Tuning a nanobody against a nucleotidyltransferase domain

How can a binder cover exposed aromatic and other nonpolar side chains while also accommodating the acidic ones beside them? That is the problem posed by this site on a nucleotidyltransferase domain-containing protein from Pseudomonadota. All structures and outcomes here are computed, and none is measured in an experiment.

Target sequence: MDINEIRDVVLAWAKTEELLLKVWLFGSRVRGTERSDSDIDIAVEVQTLAGDSSAWTTFMFEKPRLQKAIEALLPMEVQLEWYGGPEETPTIHAALFERSMLIYERA

Starting nanobody: QVQLAETGGGLVQPGGARTLSCAASESVSSFRLMGWYRQAPGKPRELVAEISRDGSLKYGDSLKGRFTISRDNAANTVNLQMNNLAPEDTALYYCNAINRINDRFYGYWGQGTQVTVSS

Predicted structure:
């Protein structure tokens, strides 16, 4: 499955998830340095659900469900990561601003 | 793998008190945050209390003053003292822990302990 096919699957999934505000693809498959067995790296920005203390708390509670759902649609392992901006997630931030595909943004 | 285990649930009379404890498989002082959430059937989860590594506290909006969170480093637990319990406090109470390792966030929670306040 090439990166364009991965993008289309992830976009369709993102549209079904009210929680998701933004979705990026990044990592070796976006840089074009992947092996055939490489993971797909997905970063998400999520809304804070009512009753949760922060967006990362919402993500941590919802991650098992989100990861299971997208892994069921793709033939490779998924690395699902939370993006919380440059101060909270500096390593993810650097990766996204070096090379990524913003594939979904909720209006 | 971090393991969290809640104890202290059960049936309580209205106006009663109860202390919940969360035991962790790693030092409770090493997590960035530990806390308690609750969820009643058909309702969204809600924050009850959380304690940061530096000792800062946060409580759910309607719970401050009746509930107290504390960290016991000697017992390696995070505890929730609940006072003046009412039927609306009936819920599954579960602890969570959040850590940051190599600029990545990791979250953990237990299976929960039921608190039931009789009507």
């Amino acid at each position: 499955m090439d990166i364009n096919e991965i993008r289309d699957v992830v976009l369709a999934w993102a549209k079904t998830e009210e929680l998701l505000l933004k979705v990026w693809l990044f990592g070796s498959r976006v840089r074009g340095t992947e092996r055939s067995d490489s993971d797909i790296d997905i970063a998400v920005e999520v809304q804070t659900l009512a009753g949760d203390s922060s967006a990362w708390t919402t993500f941590m509670f919802e991650k098992p469900r989100l990861q299971k759902a997208i892994e069921a649609l793709l033939p490779m392992e998924v690395q699902l990561e939370w993006y919380g901006g440059p101060e909270e997630t500096p390593t993810i931030h650097a990766a996204l601003f070096e090379r990524s595909m913003l594939i979904y943004e909720r209006a | 793998q971090v393991q969290l285990a809640e104890t202290g649930g059960g049936l309580v009379q209205p106006g009663g008190a109860r202390t919940l404890s969360c035991a962790a498989s790693e030092s409770v002082s090493s997590f960035r945050l530990m806390g308690w959430y609750r969820q009643a059937p058909g309702k969204p989860r809600e924050l009850v209390a959380e304690i940061s590594r530096d000792g800062s506290l946060k409580y759910g909006d309607s719970l401050k003053g009746r509930f107290t969170i504390s960290r016991d480093n000697a017992a390696n637990t995070v505890n929730l003292q609940m006072n003046n319990l009412a039927p609306e406090d009936t819920a599954l109470y579960y602890c969570n822990a959040i850590n940051r390792i190599n600029d990545r966030f990791y979250g953990y929670w237990g299976q929960g302990t039921q608190v039931t306040v009789s009507s």

Residues are numbered sequentially along each chain, not by an antibody scheme. The site includes the target's helical W56, M60 and F61, strand residues E81 and W82, and loops bearing S53 and E88. Each step is compared with the template, the best design so far. Mutations are always in the binder.

Step 1. What does D103N do in CDR3?

Result: It ranks lower and is dropped. D103 lies against the target's P90 and T91 and hydrogen-bonds to T91. Asparagine keeps the bond and the P90 contact but stops packing on T91, so the fit or the lost charge may matter.

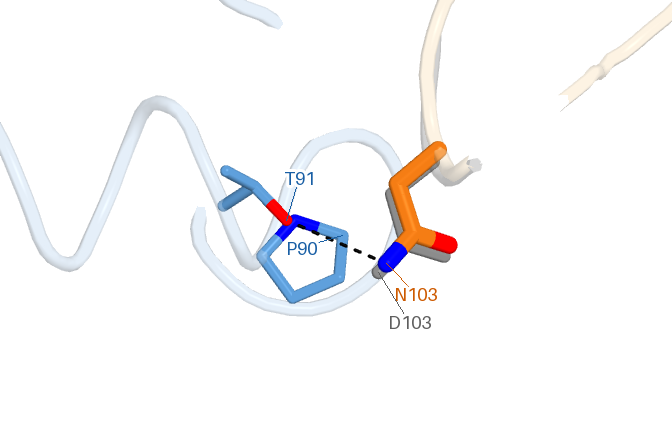
D103N beside the target's P90 and T91, with the old side chain gray, the new one orange and target residues blue. Only one of the repeated predictions is pictured each time, with dashes for its possible hydrogen bonds; the text goes by what most predictions agree on, which may be fewer bonds.

Step 2. How does L33P/N96Y, in CDR1 and CDR3, fare?

Result: The pair is expected to hurt and is not kept. Proline still meets the target's W56, as leucine does. Where N96 rests on the target's F61, tyrosine only grazes S53. The ring may be too large here, but this step cannot separate the mutations.

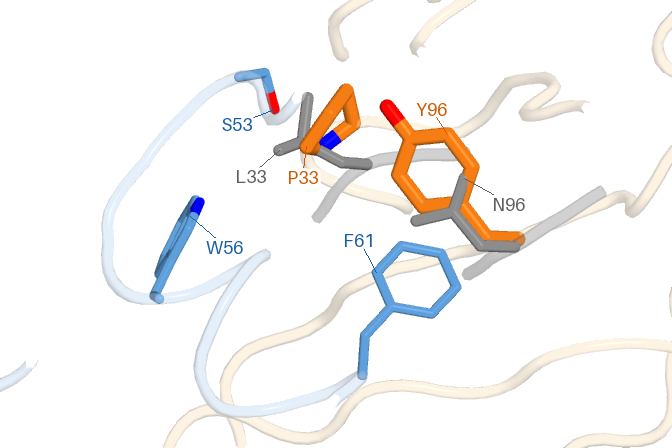
L33P/N96Y with the target's S53, W56 and F61.

Step 3. What happens with L57I in CDR2?

Result: The ranking is about level, and the template stays. Neither isomer makes a lasting contact with the target, so moving the side chain's branch probably changes little.

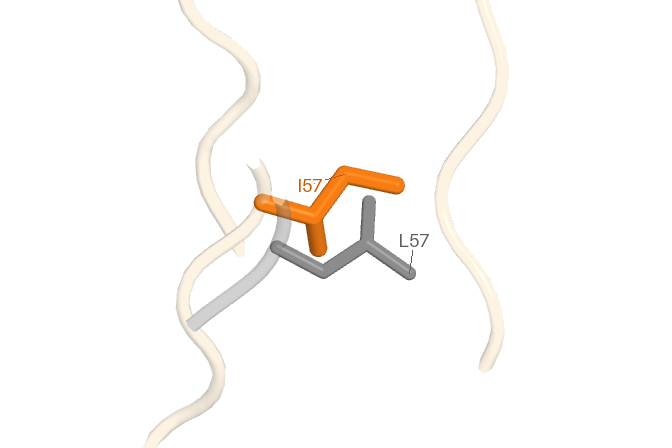
L57I, with no target residue near enough to draw.

Step 4. What follows from E50P in CDR2?

Result: Predicted affinity falls sharply, and E50 stays. The glutamate hydrogen-bonds to the target's S53, while the variant cannot be placed reliably on the target. Proline cannot make that side-chain bond and may also distort the backbone.

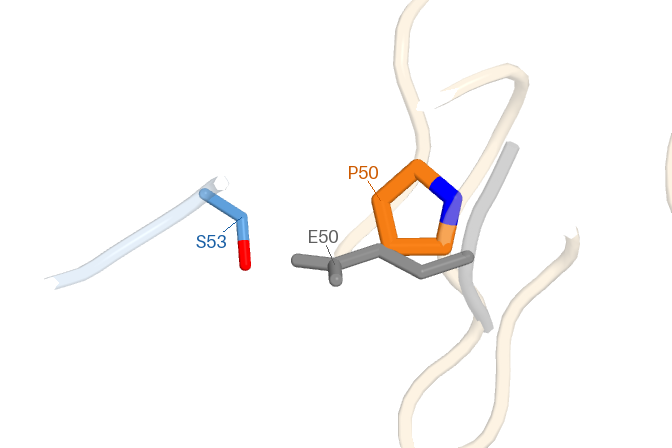
E50P laid onto the template's pose, with the target's S53.

Step 5. What is the effect of R100V/D103S in CDR3?

Result: The pair underperforms in silico and is discarded. R100 hydrogen-bonds to the backbone of the target's E88, whereas valine holds no contact. Serine at 103 keeps P90 but loses T91. The binder's R32 and R104 also stop packing on W56 and E81. Both lost hydrogen bonds could contribute.

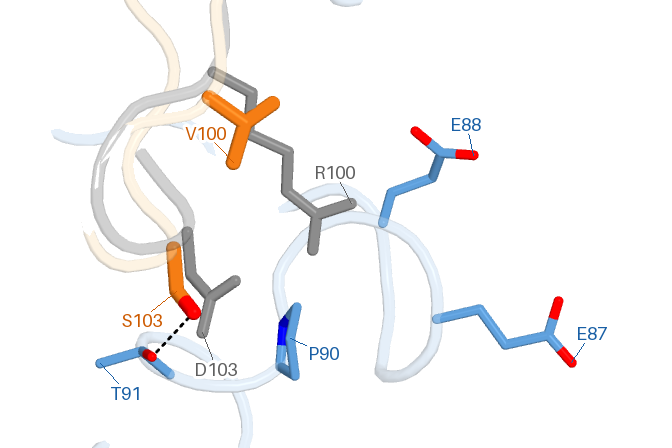
R100V/D103S with the target's E87, E88, P90 and T91.

Step 6. How does F105E in CDR3 compare?

Result: It ranks far lower and is rejected. F105 nestles among the target's W56, M60 and W82, and with glutamate the binding pose becomes uncertain. A negative charge is probably costly on this nonpolar patch, particularly near the target's E81 and E88.

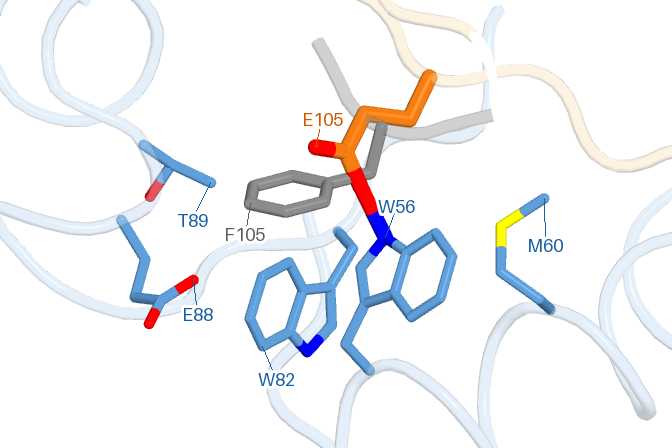
F105E with the target's W56, M60, W82, E88 and T89.

Step 7. What does L33P do alone?

Result: Predicted affinity is essentially unchanged, and L33 stays. Proline loses the target's W56, and the binder's R32 and R104 lose packing, but its N96 and I98 pick up the target's M60, perhaps in compensation. This points to N96Y as the likelier problem in step 2.

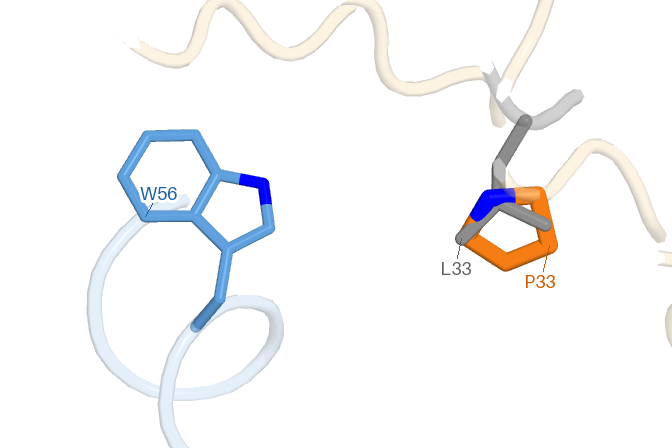
L33P with the target's W56.

Step 8. What comes of E50N/N102H, in CDR2 and CDR3?

Result: The pair is expected to hurt badly and is dropped. No dependable pose emerges. E50 bonds to the target's S53 in the template, while N102 has no persistent contact. Given step 4, suspicion falls on losing E50, though histidine is not tested alone.

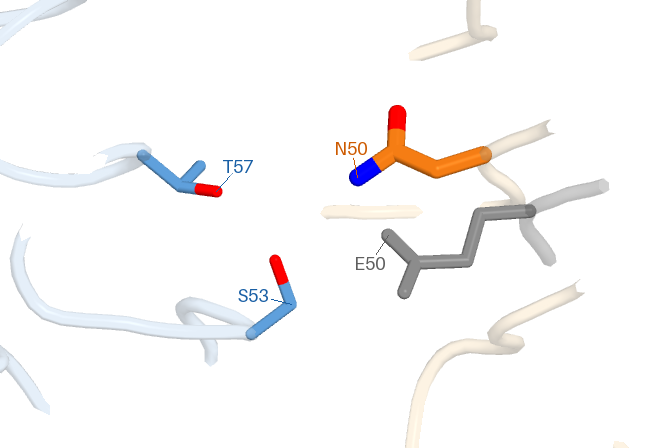
E50N with the target's S53 and T57.

Step 9. How does R32Y in CDR1 perform?

Result: It ranks about the same and is not adopted. Arginine lies on the target's W56 and forms a salt bridge with E88. Tyrosine only brushes both, and the binder's R104 stops packing on E81. The salt bridge appears dispensable.

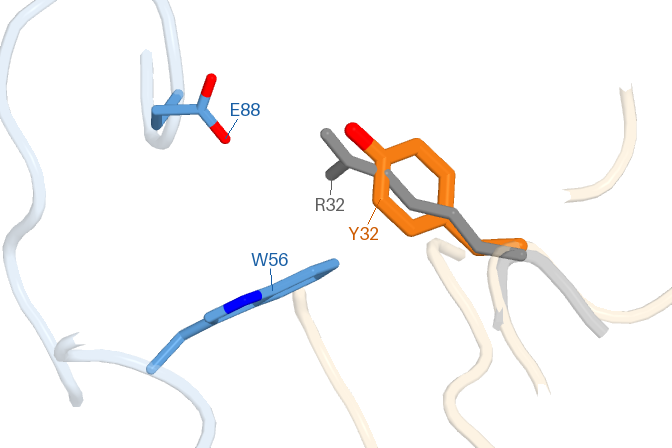
R32Y with the target's W56 and E88.

Step 10. What does F105W change?

Result: Predicted affinity rises sharply, and this becomes the template. Tryptophan keeps the target's W56 and W82, trades M60 for E88, and hydrogen-bonds to the E88 backbone. Unlike phenylalanine, it has a ring NH to donate, which plausibly suits a nonpolar patch with a polar edge.

The binder's R100 also gains packing on E88 and a bond to the E87 backbone, and its N96 reaches M60. These gains apparently outweigh R32 losing its contacts and K58 losing its bond to the target's S53.

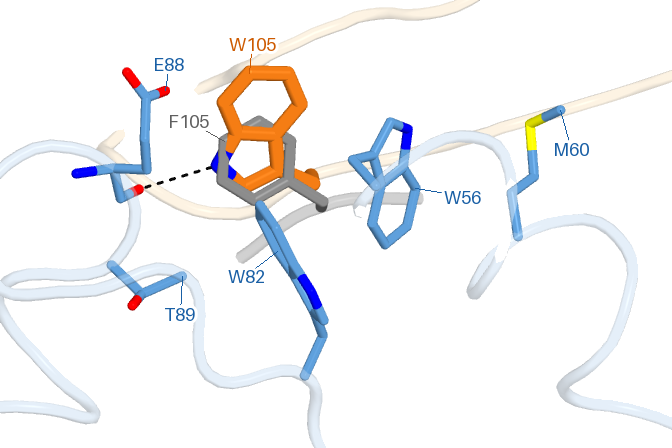
F105W with the target's W56, M60, W82, E88 and T89.

Step 11. Where does N96T lead?

Result: It outperforms the template in silico and is carried forward. Asparagine touches the target's M60. Threonine sits against F61 instead, while the binder's I98 takes up M60. A compact side chain with a methyl group may suit this aromatic neighbor.

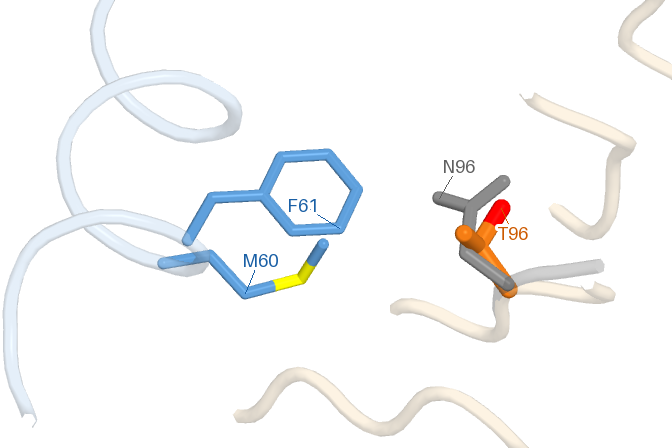
N96T with the target's M60 and F61.

Step 12. What about I98F in CDR3?

Result: It ranks lower, so I98 stays. Isoleucine covers the target's W56 and M60, and phenylalanine adds T57 and F61. The binder also gains contacts through L33, D103 and W105. However, its R100 and W105 stop packing on E88, and R100 loses the E87 bond. The large rings at 98 and 105 may compete for room, disturbing the loop.

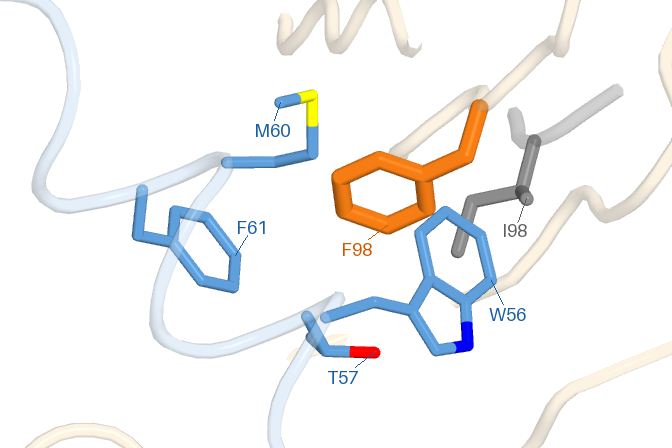
I98F with the target's W56, T57, M60 and F61.

Step 13. What is the outcome of K58W in CDR2?

Result: Predicted affinity falls, and K58 stays. Lysine only skims the target's S53 in this template, and tryptophan finds no stable partner. So small a contact change does not explain the drop.

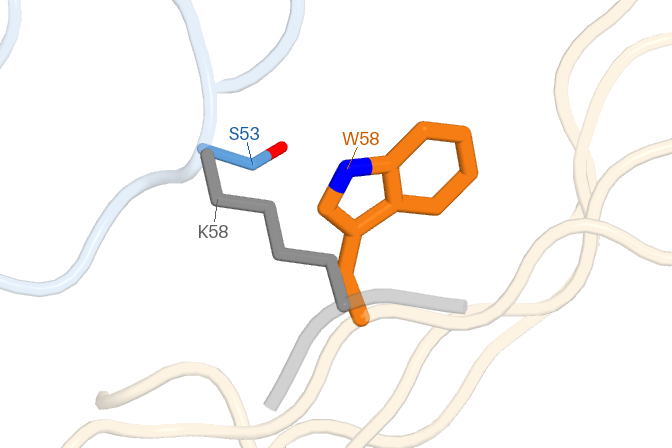
K58W with the target's S53.

Step 14. How does W105S fare?

Result: It performs comparably in silico, and the template is unchanged. Serine gives up tryptophan's packing on the target's W56, W82 and E88, along with the E88 bond. Instead it hydrogen-bonds to W56, touches M60 and makes backbone hydrogen bonds with K63 and E81.

Elsewhere, the binder's R32, L47 and K58 gain packing, while Y37 and R100 lose contacts. A small polar residue seems to offer another way to fit, so a ring at 105 is not required.

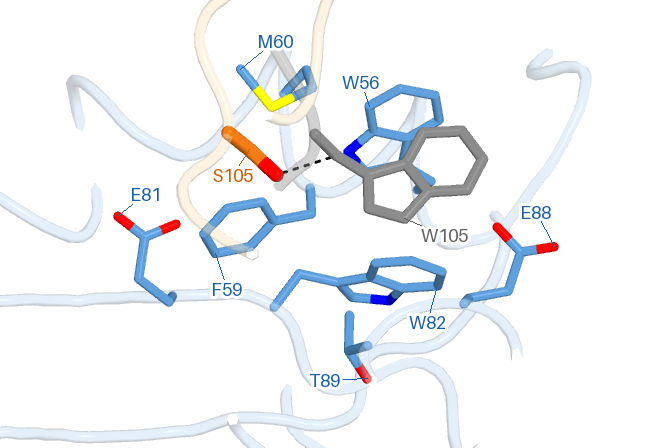
W105S with the target's W56, F59, M60, E81, W82, E88 and T89.

Step 15. What does R104K do in CDR3?

Result: The ranking hardly moves, and R104 stays. Arginine forms a salt bridge with the target's E81, which lysine scarcely reaches. Either the bridge adds little or a nearby positive charge is enough.

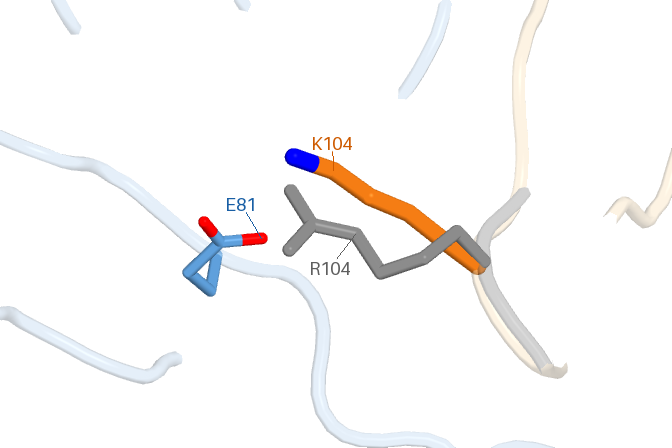
R104K with the target's E81.

Step 16. What happens with I98F/W105S together?

Result: The pair ranks higher and becomes the template. F98 spreads over the target's W56, T57, M60 and F61. S105 hydrogen-bonds to W56, packs against F59 and M60, and makes backbone bonds with K63 and E81. The binder's R100 loses its E87 bond but lies on W56, W82 and E88, the residues that W105 previously covered.

Alone, I98F is expected to hurt and W105S to be neutral, so the gain belongs to the combination. Shrinking 105 probably leaves room for the ring at 98.

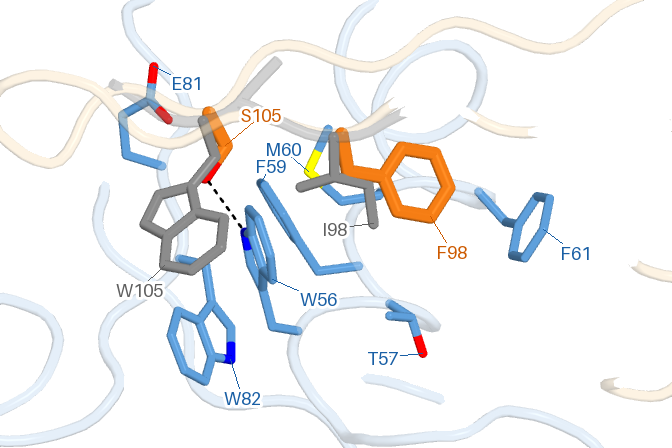
I98F/W105S, with the old binder laid onto the new pose, beside the target's W56, T57, F59, M60, F61, E81 and W82.

Step 17. What is the effect of R100G?

Result: The variant underperforms heavily in silico and is discarded. Besides its packing, arginine forms a salt bridge with the target's E88 and bonds to that residue's backbone. Glycine keeps none of this, and the binder's R104 and S105 lose contacts with E81. Arginine's long, positively tipped side chain seems well matched to aromatic rings beside an acid, and glycine may also loosen the loop.

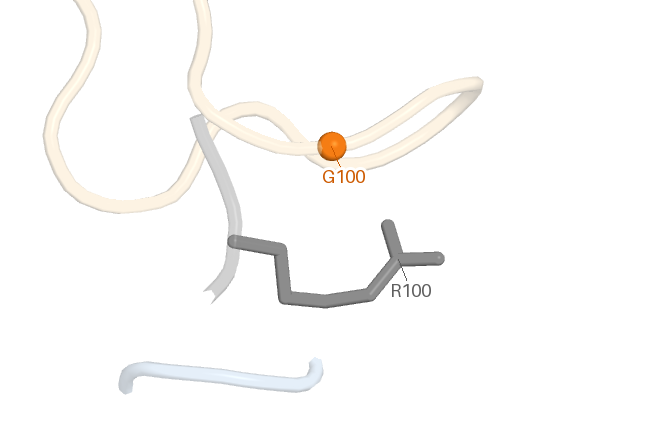
R100G, with the old binder laid onto the new pose and no target residue near enough to draw.

Step 18. How does R32K compare?

Result: Predicted affinity holds about steady, and R32 stays. Both side chains rest on the target's W56. As in step 9, this position appears tolerant.

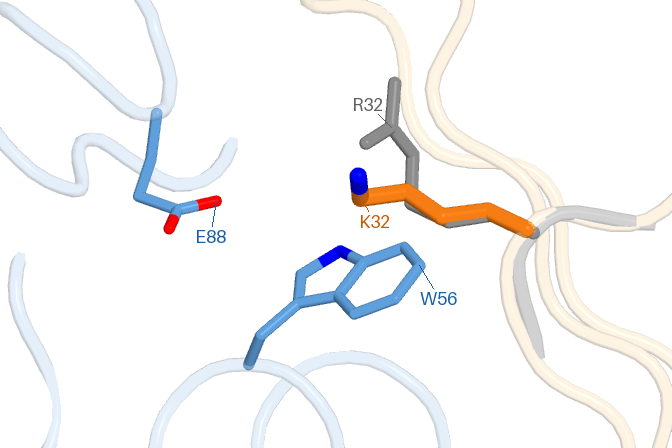
R32K with the target's W56 and E88.

The best design overall comes from step 16 and carries N96T/I98F/W105S. It ranks far higher than the starting nanobody, and its interface is predicted with confidence.

Final nanobody: QVQLAETGGGLVQPGGARTLSCAASESVSSFRLMGWYRQAPGKPRELVAEISRDGSLKYGDSLKGRFTISRDNAANTVNLQMNNLAPEDTALYYCTAFNRINDRSYGYWGQGTQVTVSS

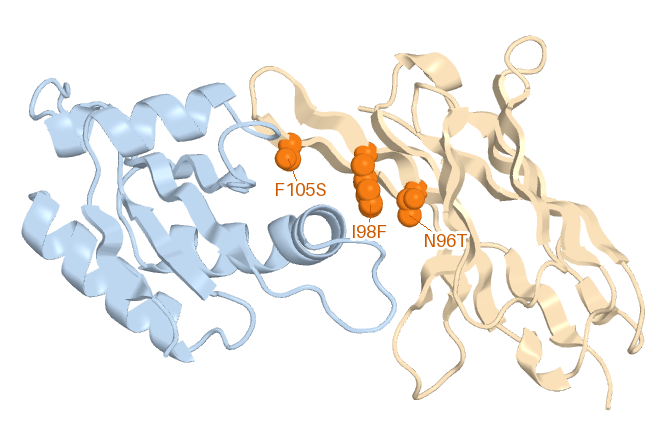
The final complex, with the target pale blue, the binder pale orange and the side chains that differ from the start as orange spheres.

What does this target want from a binder? The predictions favor nonpolar cover for its W56, M60 and F61, supplied by a compact T96 and an aromatic F98. The binder's framework residues Y37, R45, Y94 and W109 also surround F61, and R45 pairs with the target's D52 and E62, though none is varied here. Positions 98 and 105 are best chosen together: phenylalanine with serine ranks highest, followed by isoleucine with tryptophan.

At the polar edges, the predictions favor the binder's R100 spanning the target's W56, W82 and E88, its E50 bonding to S53, and its D103 beside T91. They disfavor glutamate at 105, proline at 50, glycine at 100, tryptophan at 58, phenylalanine at 98 combined with tryptophan at 105, and probably tyrosine at 96. Binder positions 32, 33, 57 and 104 tolerate the replacements tried, with no predicted gain.